Target, a tail fiber protein from Caudoviricetes: MELNTTGMVRFVLTIQGKTFYVDSSLPPEMWEGRSKTHQENYLREILMSQVSITAQLPATEEAILKKRVHELEQEVARLKKQATPTFRYPPGVTIGHLPDQR

Starting nanobody: QVQLVESGGGLVQAGGSLRLSCAASGSISSLIAMGWYRQAPGKERELVAAIEIKLGRTYYADSVKGRFTISRDNAKNTVYLQMNSLKPEDTAVYYCAAFNIGDTEPYWGQGTQVTVSS

The predicted pose of the binder on its target:
Amino acid sequence: MELNTTGMVRFVLTIQGKTFYVDSSLPPEMWEGRSKTHQENYLREILMSQVSITAQLPATEEAILKKRVHELEQEVARLKKQATPTFRYPPGVTIGHLPDQR
Amino acid sequence: QVQLVESGGGLVQAGGSLRLSCAASGSISSLIAMGWYRQAPGKERELVAAIEIKLGRTYYADSVKGRFTISRDNAKNTVYLQMNSLKPEDTAVYYCAAFNIGDTEPYWGQGTQVTVSS
Repeated sequence: MELNTTGMVRFVLTIQGKTFYVDSSLPPEMWEGRSKTHQENYLREILMSQVSITAQLPATEEAILKKRVHELEQEVARLKKQATPTFRYPPGVTIGHLPDQR
Repeated sequence: QVQLVESGGGLVQAGGSLRLSCAASGSISSLIAMGWYRQAPGKERELVAAIEIKLGRTYYADSVKGRFTISRDNAKNTVYLQMNSLKPEDTAVYYCAAFNIGDTEPYWGQGTQVTVSS
């Protein structure tokens, strides 16, 4: 059993050898005293309630996390370009032409 | 995002009973359990009792087993703590807590004082 920084239960998911973490505020006393079968059933019930909200397509934590990682990687690349600008000629105008014309 | 409304605290003689209530409202879909903590002056907050929302299994601290009973009304998203055979050592502020997935901190009620006189 893993705990997060507040000392509450952290769920560990392994999908095709990749590890993902799902934090909770569940106190460890409610987890440690349970049989493995109860722990698995409880986690299944928790996850199924989240999946059923979005049930038109199968949603995986990996797919959601991969999308978020990609977005963050793009943001990091953008910020690095802002911190070390490359300049050969000033571009005249960059953004601000939509939807109004300057 | 989740509001917890507590009631039922007060002053009672040793050997007496109280029933605490806590109603949850707001964005409750992420809640996986509810329960009660208590904190006496100069002591750390401790988990007293808790109940799973879906499977209904309960937890009790050793100090309250056999005297306290936690239950839940699913229709009202309300948990109750029936406290029987109260002792002066049970004197504390009792906090309702709601436990969720996706965050690391529970939601807390404002607390209600329970005072057991000898």

The site combined a helical face of the target (Glu29, Met30, and His38 to Gln50), a loop running from Ser24 to Pro27, and strand residues Phe11, Val22 and Asp23. The nanobody's CDR2 lay against the helices, while CDR3 followed the strand and loop. All structures and changes in binding came from computer prediction rather than experiment.

Each design was compared with the best so far, the incumbent. Mutated residues belong to the nanobody and their contact partners to the target, with each chain numbered sequentially.

## Design 1

The mutations were p.Glu52Lys, p.Tyr59Ile and p.Phe99Leu. Glu52 had formed a salt bridge with target Arg34 and a hydrogen bond with His38, Tyr59 had touched Glu29, and Phe99 had covered Ser25 to Pro27 and Met30.

The modelled interface deteriorated sharply, leaving no reliable pose. Lysine may have been repelled by Arg34, although both aromatic rings were lost too.

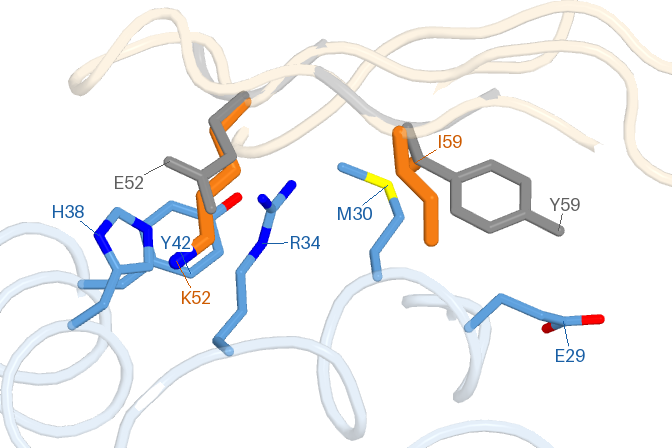
Mutations p.Glu52Lys and p.Tyr59Ile, with old side chains gray, new ones orange, and target Glu29, Arg34 and His38 blue, on the incumbent's pose. Only one of the repeated predictions is pictured each time, with dashes for its possible hydrogen bonds; the text counts only contacts that most of the models share.

## Design 2

This design combined p.Arg57Gln, p.Phe99Ile and p.Pro106Asp. Arg57 had rested against target Arg34 and His38, Phe99 against the loop and Met30, and Pro106 against Ser25.

By the model, it was far less likely to bind and could not be placed reliably. Isoleucine, like leucine, may have been a poor substitute for the broad ring at 99.

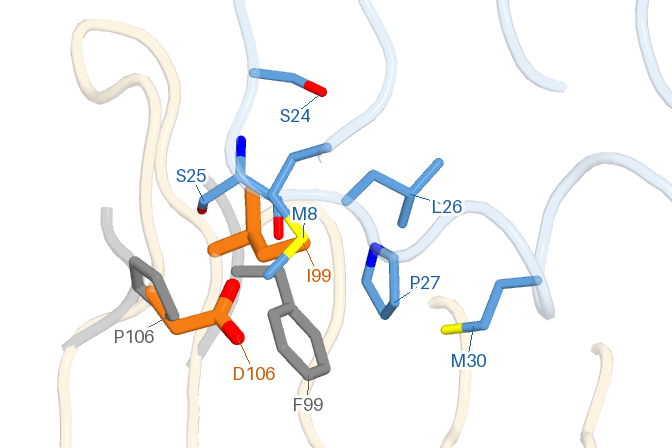
Mutations p.Phe99Ile and p.Pro106Asp near target Ser25, Leu26 and Met30, on the incumbent's pose.

## Design 3

Three consecutive CDR3 residues changed through p.Phe99Tyr, p.Asn100Ser and p.Ile101Arg. Phe99 had covered the target loop, Asn100 had hydrogen-bonded to Ser25, and Ile101 had nestled among Phe11, Val22, Ile46 and Gln50.

The mutations were expected to hurt severely, and no dependable pose emerged. A charge in the largely hydrophobic pocket around 101 was one plausible cause.

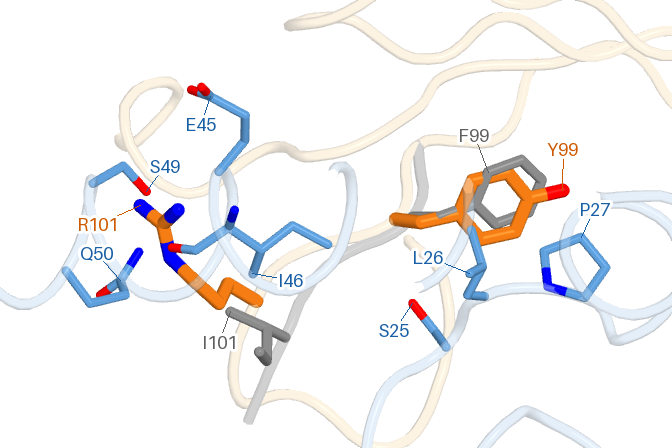
Mutations p.Ile101Arg and p.Phe99Tyr near target Leu26, Ile46 and Gln50, on the incumbent's pose.

## Design 4

Next came p.Glu52Arg, p.Tyr59Lys and p.Gly102Leu. Glu52 had paired with target Arg34, Tyr59 had touched Glu29, and Gly102 had made a backbone hydrogen bond with Asp23.

Predicted binding fell steeply, with no settled pose. Positive charge near Arg34 was again suspect, as was bulk at 102.

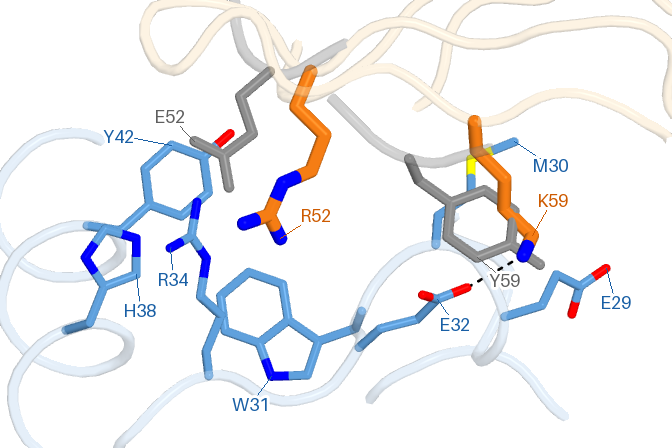
Mutations p.Glu52Arg and p.Tyr59Lys near target Glu29, Arg34 and His38.

## Design 5

Mutations p.Asn100Leu and p.Pro106Ala altered two neighbors of target Ser25. Asn100 had hydrogen-bonded to it through both backbone and side chain, and Pro106 had leaned on it.

The modelled interface improved, and this became the incumbent. Leu100 kept the backbone bonds, suggesting that the side-chain bond was dispensable, while Ala106 only grazed Ser25. CDR2 also settled differently against the helices. The contacts did not clearly explain the gain.

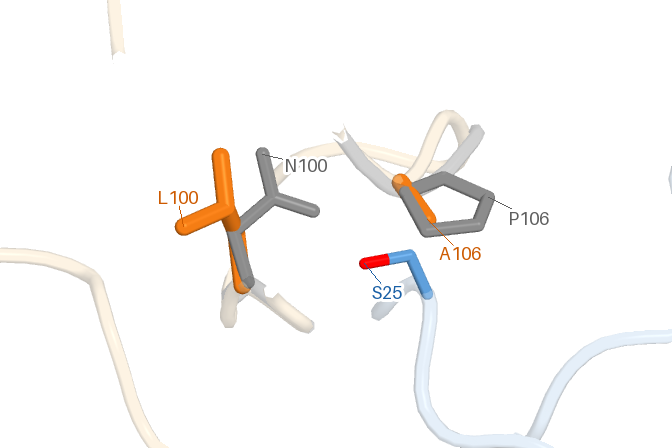
Mutations p.Asn100Leu and p.Pro106Ala beside target Ser25.

## Design 6

The mutations were p.Ser29Leu, p.Ser30Arg and p.Arg57Ala. Neither CDR1 serine had a steady partner, whereas Arg57 now contacted target Tyr42 and formed a salt bridge with Glu45.

The modelled interface was essentially unchanged in quality, so the incumbent stayed. The pose shifted, Leu29 made a backbone hydrogen bond to Gln50, and Arg30 and Ala57 made only glancing contacts. The salt bridge was apparently dispensable or compensated for.

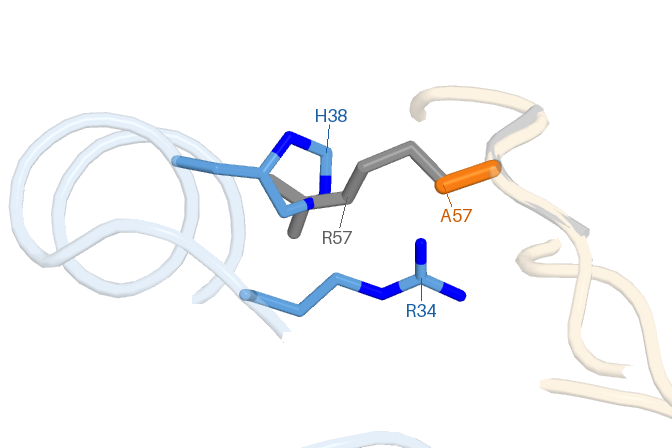
Mutation p.Arg57Ala near target Arg34 and His38.

## Design 7

Here p.Leu55Gly accompanied p.Gly102Tyr and p.Thr104Tyr. Leu55 had lain against target Glu45, Ile46 and Ser49, Gly102 had bonded to the Asp23 backbone, and Thr104 had touched Asn4, Thr6 and Asp23.

Binding became far less likely, by the model, which found no trustworthy pose. Losing leucine probably sacrificed helix packing, and two large rings may have crowded CDR3.

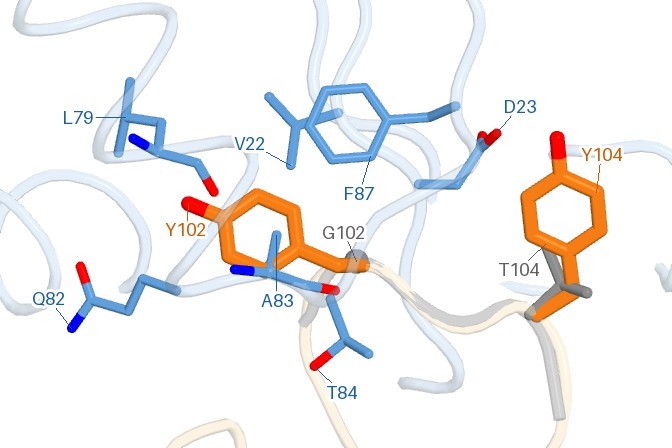
Mutations p.Thr104Tyr and p.Gly102Tyr near target Val22 and Asp23, on the incumbent's pose.

## Design 8

This design carried p.Ile101Leu and p.Gly102Asn. Ile101 had contacted target Val22 and Gln50, and Gly102 the Asp23 backbone.

The pair was expected to hurt. Leu101 kept those partners and reached Phe11, and Asn102 retained the backbone bond, so lost contacts at these positions were not the explanation. This turn may have favored isoleucine's shape or glycine's flexibility.

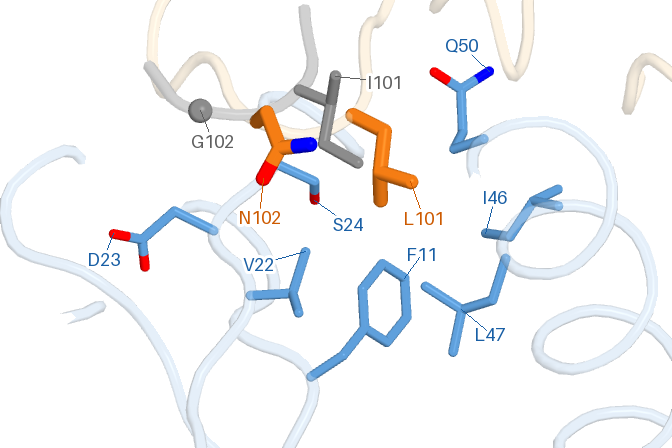
Mutations p.Ile101Leu and p.Gly102Asn near target Phe11, Val22, Asp23 and Gln50.

## Design 9

Serine entered through p.Arg57Ser, p.Ile101Ser and p.Gly102Ser. Arg57 had engaged target Tyr42 and Glu45, Ile101 had met Val22 and Gln50, and Gly102 had bonded to Asp23.

The modelled interface deteriorated greatly, and its pose became uncertain. Since Arg57 had been replaceable in design 6, the CDR3 mutations were likelier causes: a small polar residue would fill the pocket at 101 poorly.

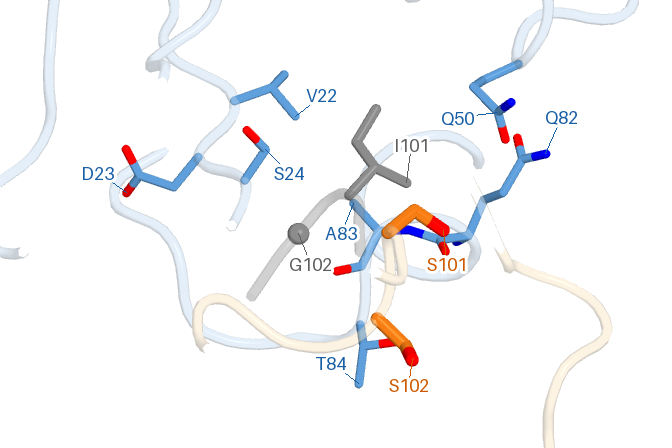
Mutations p.Ile101Ser and p.Gly102Ser near target Val22, Asp23 and Gln50, on the incumbent's pose.

## Design 10

CDR2 received p.Lys54Tyr, p.Arg57Ala and p.Tyr59Trp. Lys54 had hydrogen-bonded to the backbone of target Ser49, Arg57 had engaged Tyr42 and Glu45, and Tyr59 had contacted Met30, Trp31 and Tyr42.

This design was more likely to bind, by the model, and replaced the incumbent. Tyr54 spread across Tyr42, Glu45, Ile46 and Ser49, hydrogen-bonding to the last. Trp59 lay on Glu29, while Ala57 made little contact. Broader helix coverage plausibly helped, although no mutation was tested alone.

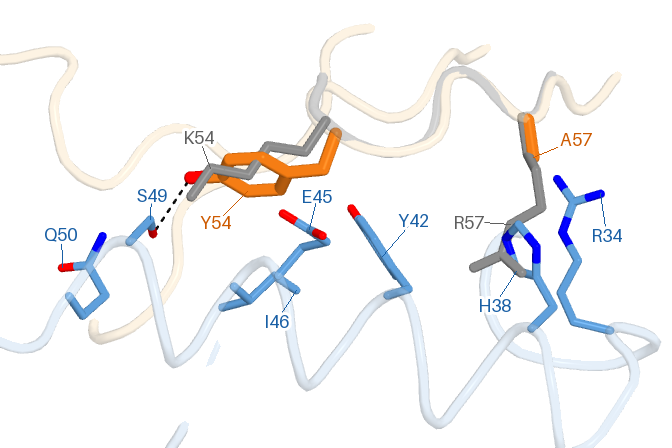
Mutations p.Lys54Tyr and p.Arg57Ala near target Arg34, Tyr42, Glu45, Ile46 and Ser49.

## Design 11

The mutations were p.Ile32Tyr, p.Ile101Thr and p.Asp103Gly. Ile32 had touched target Leu26, Tyr42 and Ile46, Ile101 had filled the pocket by Phe11 and Val22, and Asp103 had bonded to the Ser25 backbone.

A large loss of binding was predicted, with no reliable pose. Threonine may have been too small and polar for the pocket, and tyrosine too bulky beside Ile46.

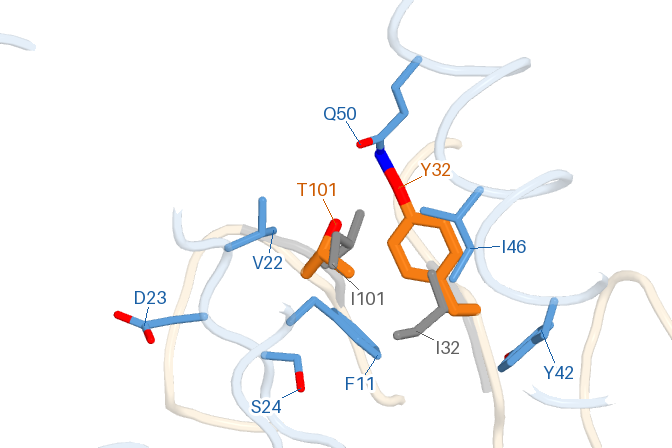
Mutations p.Ile101Thr and p.Ile32Tyr near target Phe11, Val22, Tyr42 and Ile46.

## Design 12

This design combined p.Leu55Met, p.Ala57Gln and p.Thr104Leu. Leu55 had rested on target His38, Asn41 and Tyr42, Ala57 had brushed Arg34 and His38, and Thr104 had touched Asn4, Thr6 and Asp23.

The modelled interface deteriorated, even though Met55 kept its partners and Gln57 added hydrogen bonds to Arg34 and His38. Leu104 retained a backbone bond to Thr6 but stopped packing against it, perhaps because threonine fitted this polar corner better.

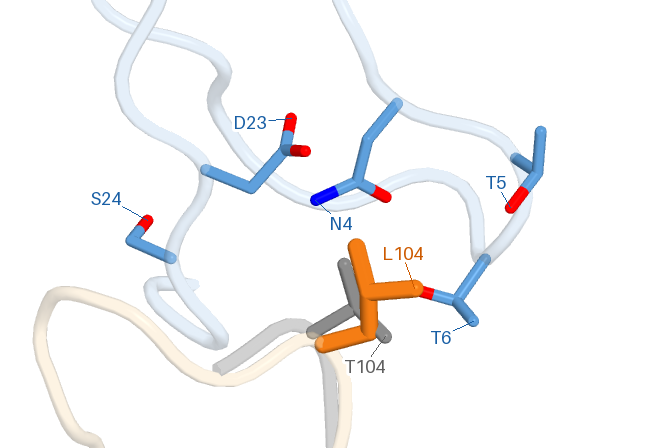
Mutation p.Thr104Leu near target Asn4, Thr6 and Asp23.

## Design 13

Mutations p.Thr58Glu and p.Glu105Pro replaced a threonine whose backbone had bonded to target Arg34 and a glutamate that had skimmed Thr6 and Ser25.

Together they were expected to hurt. Glu58 kept its bond, but the backbone bonds from Asp103 to Ser25 and Thr104 to Thr6 disappeared, and Asp103 lay near the like-charged target Asp23. Proline's rigid backbone may have distorted CDR3.

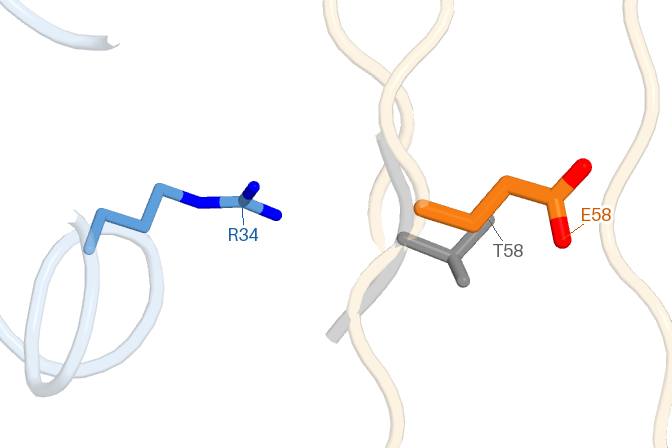
Mutation p.Thr58Glu beside target Arg34.

## Design 14

The mutations were p.Ala50Gly, p.Asp103Tyr and p.Glu105Arg. Ala50 had touched target Met30, Asp103 had bonded to the Ser25 backbone, and Glu105 had lightly contacted Thr6 and Ser25.

The modelled interface improved, giving a new incumbent. Tyr103 preserved the backbone bond and Arg105 packed against Thr6. Gly50 largely gave up Met30, which the nanobody's Trp59 now reached. Removing negative charge near target Asp23 may have contributed.

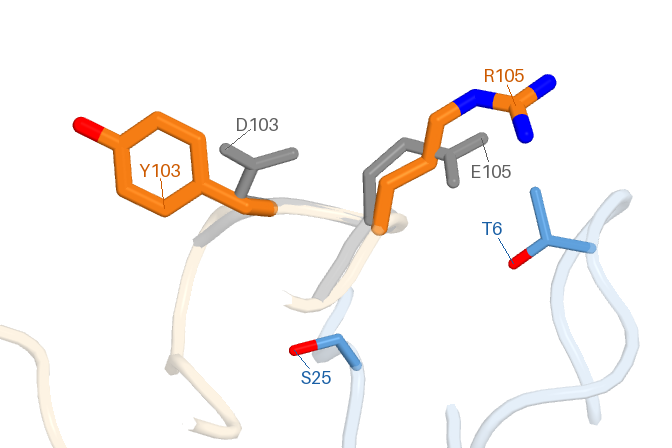
Mutations p.Asp103Tyr and p.Glu105Arg near target Thr6 and Ser25.

## Design 15

Here p.Ala57Gly was paired with the reversion p.Arg105Glu. Ala57 had grazed target Arg34 and His38, and Arg105 had rested on Thr6.

The model found binding about equally likely, and the incumbent remained. Gly57 gained a backbone hydrogen bond to Arg34, while Glu105 made only slight contacts. Unless these effects cancelled, Arg105 had contributed little to the preceding gain.

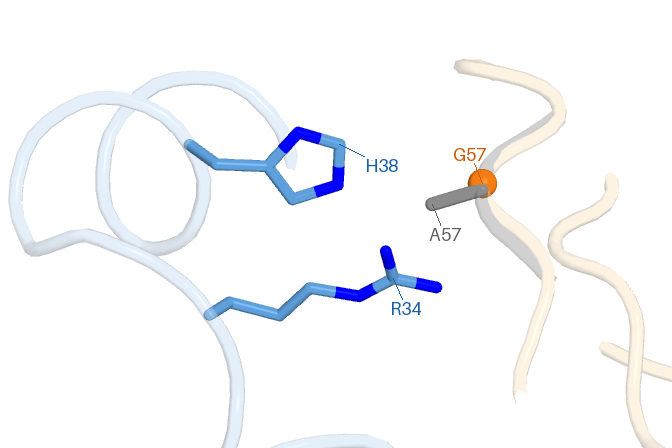
Mutation p.Ala57Gly near target Arg34 and His38.

## Design 16

Starting residues returned through p.Tyr54Lys, p.Leu100Asn and p.Ala106Pro. Tyr54 had spanned the target helix from Tyr42 to Ser49, Leu100 had bonded to Ser25, and Ala106 had brushed it.

By the model, binding became less likely. Asn100 regained its side-chain hydrogen bond and Pro106 touched Met8 and Ser25, but Lys54 reached only Glue45's side of the helix, packing against that residue alone. Reduced helix coverage was a plausible cause, although this combination also undid design 5.

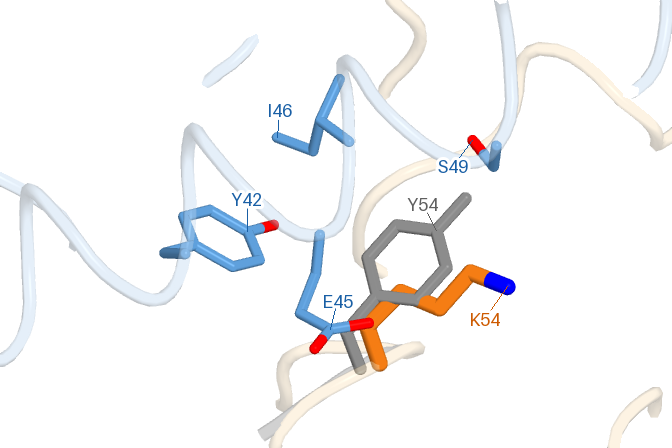
Mutation p.Tyr54Lys near target Tyr42, Glu45, Ile46 and Ser49.

## What the predictions favored

Design 14 was best overall, with a confidently modelled interface far better than the starting one. It carried the mutations of designs 5, 10 and 14.

Final nanobody: QVQLVESGGGLVQAGGSLRLSCAASGSISSLIAMGWYRQAPGKERELVAGIEIYLGATWYADSVKGRFTISRDNAKNTVYLQMNSLKPEDTAVYYCAAFLIGYTRAYWGQGTQVTVSS

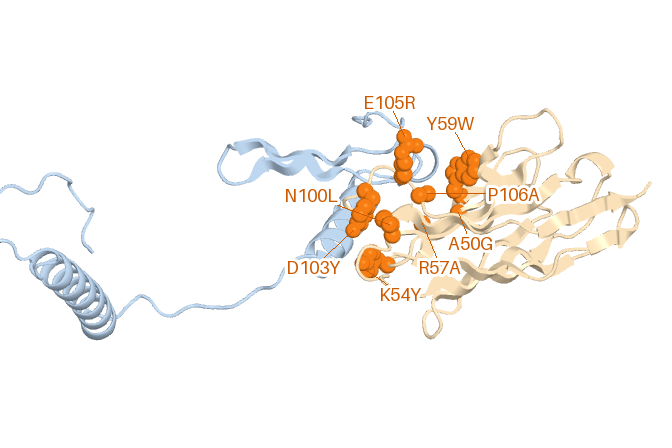
The final complex, with the target pale blue, the nanobody pale orange and side chains differing from the start as orange spheres.

Because mutations came in groups, individual preferences remained inferences. In CDR3, the predictions favored Phe99 over the target's Leu26, Pro27 and Met30, and hydrophobic Ile101 among Phe11, Val22 and Ile46. Flexible Gly102 and compact Thr104 accompanied backbone bonds to Asp23 and Thr6. Positions 100 and 103 bonded to Ser25 through their backbones and accepted larger, uncharged side chains.

On the target's helices, the predictions favored aromatic Tyr54 and Trp59, aliphatic Ile32 and Leu55, and Glu52 beside His38, while a small residue sufficed at 57. They argued against positive charge at 52, polar residues at 101, proline at 105, and replacing either Phe99 or Gly102.